Mutating a minibinder against a Bacteroidales RNA polymerase sigma-70 factor

The starting design is a helical minibinder of 63 residues that lays its second and third helices against an RNA polymerase sigma-70 factor from Bacteroidales, possibly just one domain of it. All structures and binding outcomes here come from prediction, not measurement.

Target sequence: MQTLSADIQQFNTLFANYQQRFIHFARNYVCDQSVAEDIVMESFMYYWENRNSLEPNSNAPAYILTAIKNKSLNYLRTKMIHAKAEDHFRTHQDRVMQANLISLEACDPQELFSSEAEGIVKEVLSTLPELTREIFIKSRFANQSYKEIATQLNVTEKSIEFHISKTLKVLRVALKDYLPGLLVWLSFGSYIM

Starting design: MNLEIALEFYSFVISLASRGYSMRETYKEFKKLRRRNRNFDDEDLRRFMRILFLVYLRKELLA

In silico complex, binder last:
């Protein structure tokens, strides 16, 4: 039996583990730090309010990222409507916003957290040294901070950063434009530094 | 970790919560404070958000 106190503890752990990564994801599309922060805050509030209606075996991070996607899309659509009404003197920024809108509409957060997505990433990483692969999987799929991984593996956080950077270079080549939402999500961990 | 800033955030949130401010209203007040004080870094913001949820979700528990 799960109490309200246990629910709160799980929520706080979820927020601590994902807050930064969600903000980086949102910022990639909305291109405004303050807007990204507000979207993520509202998305966690939305999750809390609806937590009891979630289906069994639902992935809470995927649910929250879906809320982030939807709020980001609403922001971008509103911004595009206003830009059209104000005579488009900022055409480069409008093109970036339109590209971000299209890319985000195509993103499926449930797919990003699926076993199929993990399998694709693991296959791409199969040629990398075991340590490098392990570090990346712990950071991006087990949602461990660089500090936690460094402690577990008895290496420095700088070493973790090196292995992550090396892995991201491989993934950028292998994924290109094939799964852009996945690449964005994989580009950021829970604690970058 | 800056303990002084964390205590200031906790006192700020507790004060507004006791005055009947909702979580969203308290977040808006923090945004005003942040604009006046440009020394808050990204870690300070993350710490504030954790404290905000801690206070308001515990308030719900005790209600």
């Amino acid at each position: 039996m799960q109490t309200l106190s246990a629910d709160i503890q799980q929520f706080n752990t979820l927020f601590a583990n994902y807050q930064q990564r969600f903000i980086h994801f949102a910022r990639n599309y909305v291109c405004d730090q303050s807007v990204a922060e507000d979207i993520v805050m509202e998305s966690f509030m939305y999750y809390w309010e609806n937590r009891n209606s979630l289906e069994p075996n639902s992935n809470a991070p995927a649910y929250i990222l879906t809320a982030i996607k939807n709020k980001s899309l609403n922001y971008l659509r509103t911004k595009m409507i206003h830009a059209k009404a104000e005579d488009h003197f900022r055409t480069h920024q409008d093109r970036v916003m339109q590209a971000n809108l299209i890319s985000l509409e195509a993103c499926d957060p449930q797919e990003l957290f699926s076993s199929e997505a993990e399998g694709i990433v693991k296959e791409v990483l199969s040629t990398l040294p075991e340590l490098t692969r392990e570090i990346f999987i712990k950071s991006r799929f087990a949602n461990q901070s660089y500090k936690e991984i460094a402690t577990q593996l008895n290496v420095t956080e700088k070493s973790i950063e090196f292995h992550i950077s090396k892995t991201l270079k491989v993934l950028r080549v292998a994924l290109k434009d094939y799964l852009p939402g996945l690449l964005v999500w994989l580009s950021f961990g829970s604690y970058i530094m | 970790m800056n303990l002084e800033i964390a205590l200031e955030f906790y006192s700020f949130v507790i004060s507004l919560a006791s005055r009947g401010y909702s979580m969203r209203e308290t977040y808006k007040e923090f945004k005003k404070l942040r604009r006046r004080n440009r020394n808050f870094d990204d870690e300070d913001l993350r710490r504030f958000m954790r404290i905000l949820f801690l206070v308001y979700l515990r308030k719900e528990l005790l209600a």

Binder helix 2 faces target M41 and M45 and the acidic residues around them, while helix 3 runs from target E37 past F15 and F11 to I8 and L4. Each step mutates the incumbent, the best design so far. Residues belong to the binder unless marked as the target's.

Step 1. Evaluate R46A with R50T: is the predicted binder better, worse, or equivalent?

Result: Equivalent, so the starting design stays. On helix 3, R46 rests against target Q19 and Q20, and R50 against target F15. Their short replacements only graze the surface, which suggests that these arginines bring little net benefit.

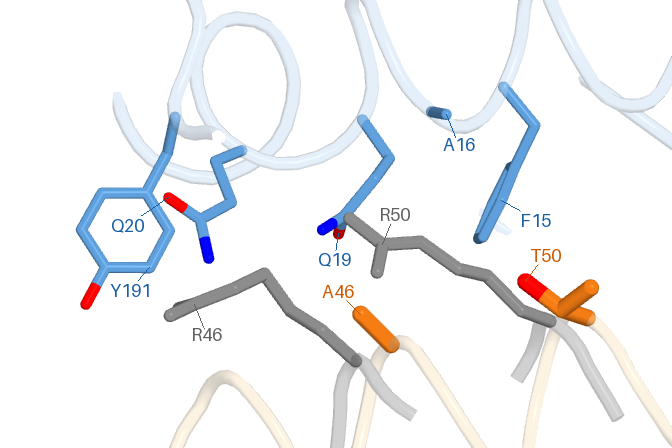
R46A and R50T near target F15, Q19 and Q20, with old side chains in gray, new ones in orange and target residues in blue. Throughout, dashed lines are the polar contacts of just the one model drawn; a bond that most other predictions lack is treated as absent in the text.

Step 2. Rate D42S with R46S for predicted binding: helps, hurts, or neutral?

Result: Helps greatly, and both mutations enter the incumbent. On helix 3, D42 holds a negative charge close to target E37, whereas S42 hydrogen-bonds to it. S46 gives up the arginine's packing, while L45 gains target M41 and L61 gains target W48. Trading repulsion for a hydrogen bond is the likely benefit, though neither mutation is tested alone.

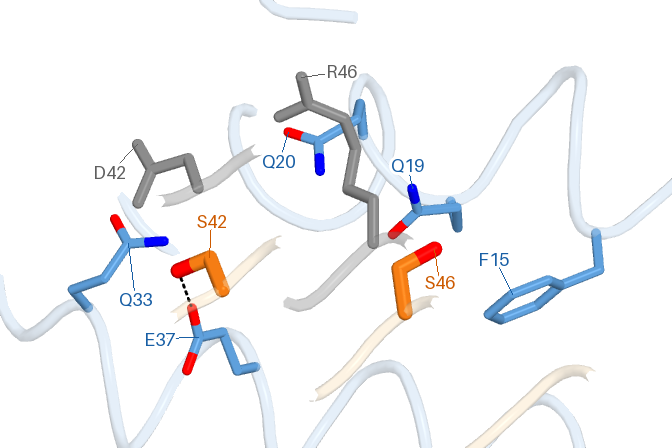
D42S and R46S near target Q19, Q20 and E37.

Step 3. Is the variant with K31H and R34H predicted to bind better or worse than the incumbent?

Result: Far worse. On helix 2, K31 and R34 form salt bridges with target D38 and E37, respectively. H31 manages a hydrogen bond to target D38, H34 finds no lasting partner, and S42 loses its hydrogen bond. Histidine, shorter and mostly uncharged, probably suits this acidic patch poorly.

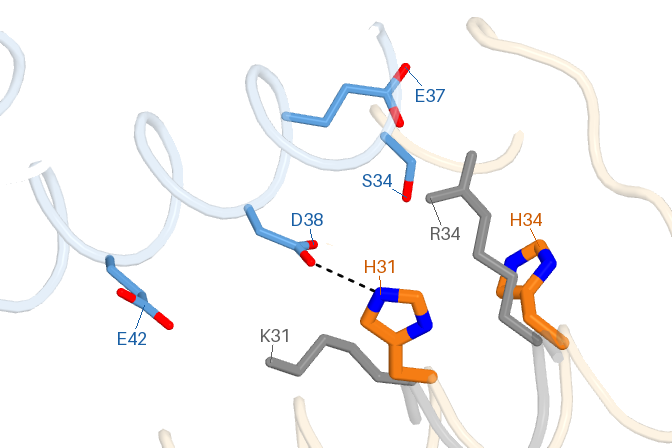
K31H and R34H beside target E37 and D38.

Step 4. Do K31N and E60Q make a better, worse, or equivalent predicted binder?

Result: Worse. N31 hydrogen-bonds to target D38, and Q60 on helix 3 keeps the hydrogen bond to target W48, but the salt bridges to target D38 and R51 disappear, as does the S42 hydrogen bond. Losing either complementary charge could be responsible.

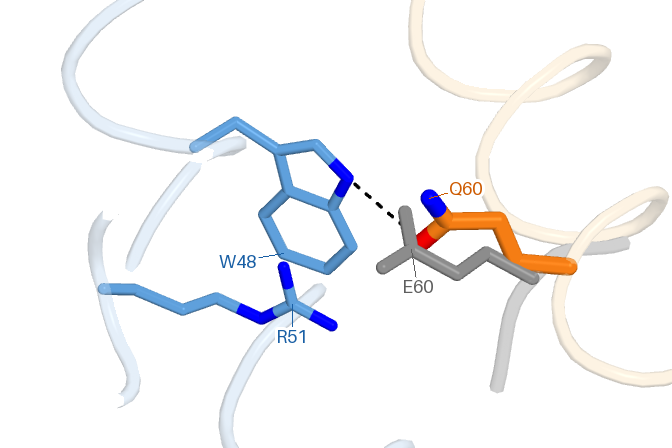
E60Q beside target W48 and R51.

Step 5. Rate K31R with L45F: does the pair help predicted binding, hurt it, or neither?

Result: Neither, and the incumbent stands. R31 stays positive but only brushes target D38 and E42. F45 on helix 3 keeps the leucine's contact with target E37 but not M41. The S42 hydrogen bond also goes, although new ones from S46 to target Q19 and Q20 may compensate.

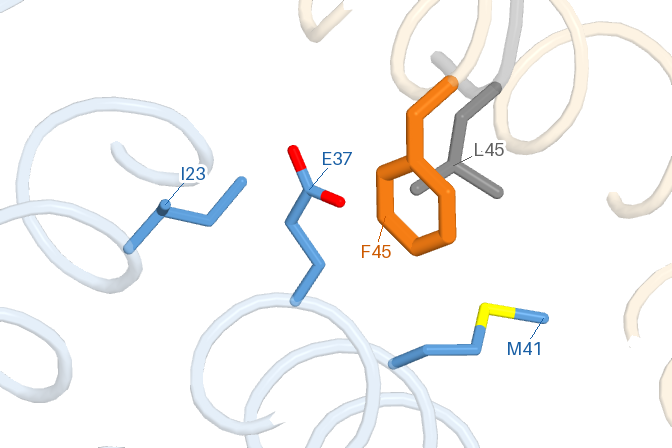
L45F near target E37 and M41.

Step 6. Would a variant with S46R and F53V be expected to bind better or worse than the incumbent?

Result: Far worse. In the incumbent, F53 on helix 3 nestles against target F11, F15 and M45, while S46 hardly reaches the target. The variant cannot be placed reliably, so its contacts are unknown. Valine may be too small for this hydrophobic patch, but the restored arginine could share the blame.

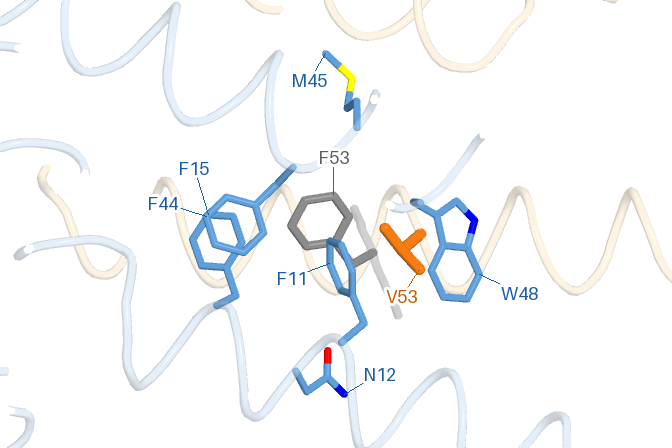
F53V with target F11, F15 and M45.

Step 7. Evaluate K28E with L54N: a better, worse, or equivalent binder in the prediction?

Result: Better, and both mutations are carried forward. Neither original residue has a stable target contact. N54 on helix 3 now hydrogen-bonds to target N12, while E28 on helix 2 sits near the like charge of target E42. The pairing of amides plausibly outweighs that repulsion, but the two effects are not separated.

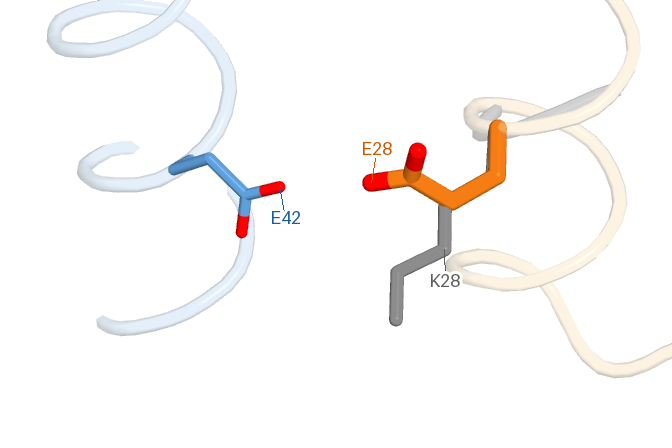
K28E beside target E42.

Step 8. Rate A6L with R24S for modelled binding: helps, hurts, or neutral?

Result: Hurts. R24 on helix 2 forms salt bridges with target E42 and E49 and lies against target M45, which serine merely skims. Position 6 on helix 1 makes no steady contact either way, so losing the arginine's charge and reach is the likelier cause.

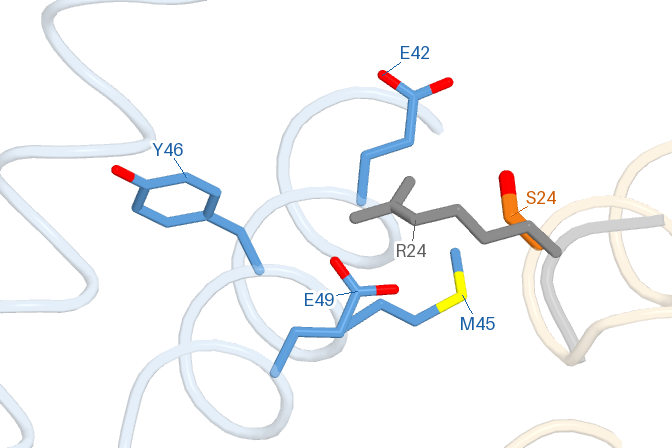
R24S near target E42, M45 and E49.

Step 9. With R50T and L57A, does predicted binding improve or drop?

Result: Neither, it is about the same, and the incumbent stays. On helix 3, T50 largely withdraws from target F15, and A57 keeps target I8 and W48 but loses F11. R58 and L61 also shed contacts, while F53 gains target F44, perhaps offsetting the losses.

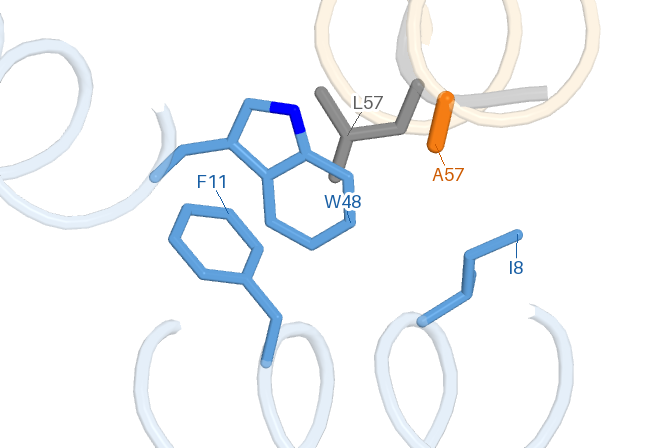
L57A among target I8, F11 and W48.

Step 10. Evaluate F53M with L61H: is the modelled binder better, worse, or equivalent?

Result: Equivalent, so neither is kept. M53 holds on to target F11 and exchanges target F15 and M45 for W48. Near the end of helix 3, H61 loses the leucine's contacts with target I8 and W48 but hydrogen-bonds to target D7. R34 also takes over from K31 in pairing with target D38. Gains and losses appear to balance.

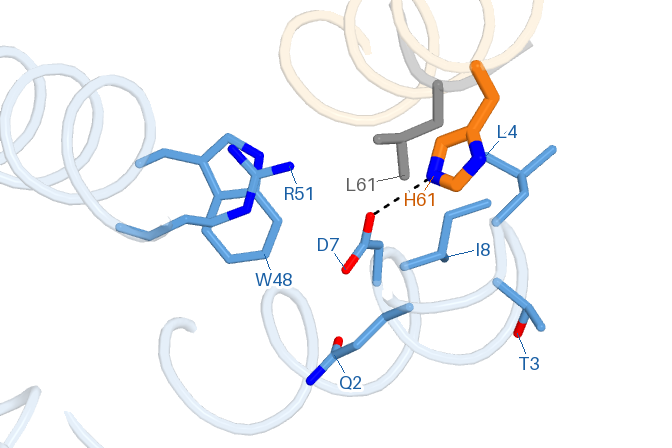
L61H near target T3, L4, D7 and I8.

Step 11. Do S42N and L62I help predicted binding, hurt it, or leave it unchanged?

Result: They hurt. N42 lacks the serine's hydrogen bond to target E37, and I62, at the far end of helix 3, lacks the leucine's contact with target L4. F53 also slips off target M45. Both mutations preserve general chemistry, so side-chain shape may matter at either site.

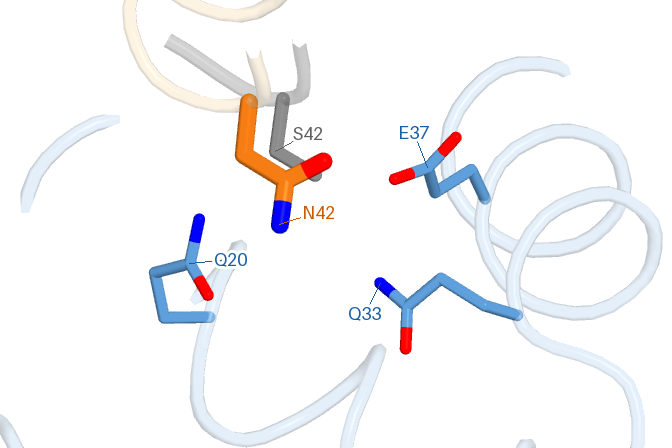
S42N near target Q20, Q33 and E37.

Step 12. Is the variant with L57A and K59V expected to bind better or worse than the incumbent?

Result: Worse. A57 again loses target F11, with much the same rearrangement as in step 9. Position 59 on helix 3 has no steady target partner as lysine or valine, so the contacts do not explain why this pair fares differently.

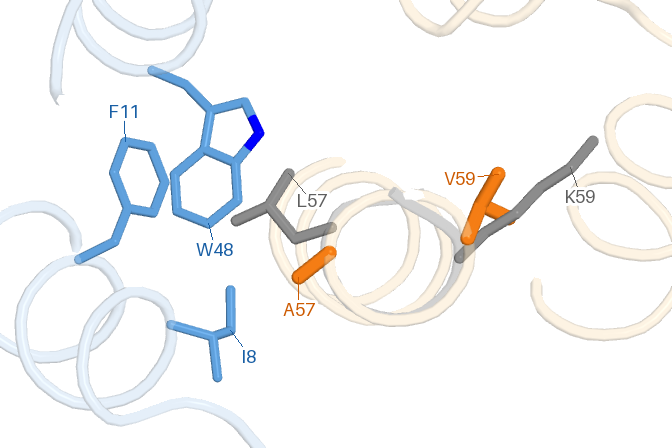
L57A and K59V with target I8, F11 and W48.

Step 13. Rate Y27L with L62I for computed binding: helps, hurts, or neutral?

Result: Hurts badly. Y27 on helix 2 lies against target M41 and M45 and hydrogen-bonds to target D38. Leucine still meets both methionines but has no hydroxyl. The binder shifts, R34 replaces K31 in the salt bridge to target D38, and I62 again loses target L4. Tyrosine may help fix the binder's position, though L62I could contribute to the drop.

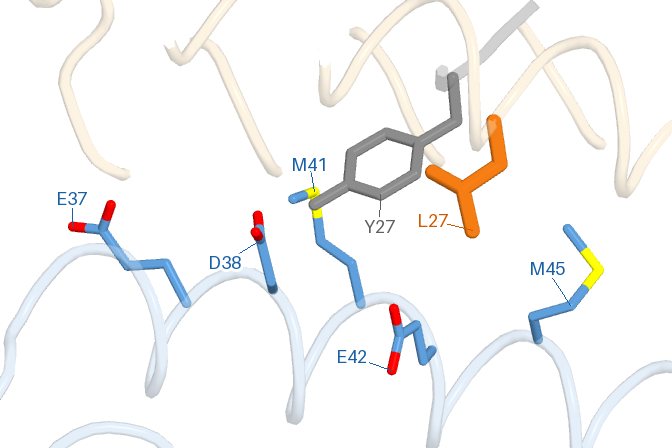
Y27L near target D38, M41 and M45.

Step 14. Evaluate R24N with E60W: is the predicted binder better, worse, or equivalent?

Result: Far worse. The mutations remove the charges that pair R24 with target E42 and E49, and E60 with target R51. No trustworthy arrangement of the complex emerges, so lost salt bridges and tryptophan's bulk remain only possible explanations.

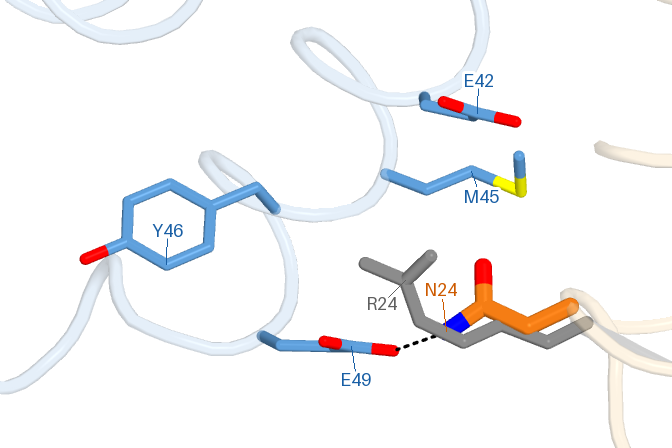
R24N with target E42, M45 and E49.

Step 15. Would a variant with R24T and L57A bind better or worse than the incumbent, by prediction?

Result: Worse. T24 hydrogen-bonds to target E49 but gives up the arginine's salt bridges and its contact with target M45, while A57 again loses target F11. Since L57A is tolerated alongside R50T, suspicion falls on R24T, though step 12 leaves room for doubt.

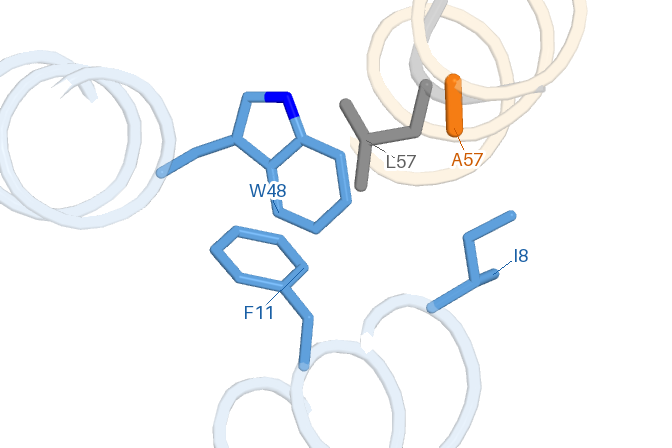
L57A beside target I8, F11 and W48.

The best design overall is the incumbent from step 7. It carries K28E, D42S, R46S and L54N and is predicted to bind far better than the start.

Final design: MNLEIALEFYSFVISLASRGYSMRETYEEFKKLRRRNRNFDSEDLSRFMRILFNVYLRKELLA

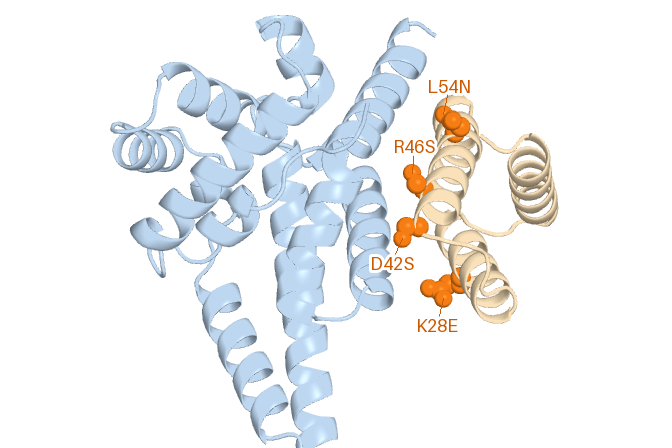
The final complex, with the target in pale blue, the binder in pale orange and the side chains changed from the start as orange spheres.

On helix 2, the predictions favor long, positive side chains at 24, 31 and 34, facing target E37, D38, E42 and E49, and a tyrosine at 27 that both packs and hydrogen-bonds. Every step that removes one of those positive charges fares worse, although each includes a second mutation.

On helix 3, they favor a hydrophobic face of L45, M49, F53, L57 and L61 over the target's nonpolar surface, including I8, F11, F15, M41 and W48. This face has some latitude, as F45, M53, A57 and H61 are each tolerated in one pairing. Around it, the best design places matched polar partners: S42 for target E37, N54 for target N12, and E60 for target W48 and R51. A small residue suffices at 46.

Because the mutations come in pairs, the cautions are inferences. The predictions argue against an acid at 42, uncharged replacements for the salt-bridging residues, leucine at 27, and a side chain as small as valine at 53.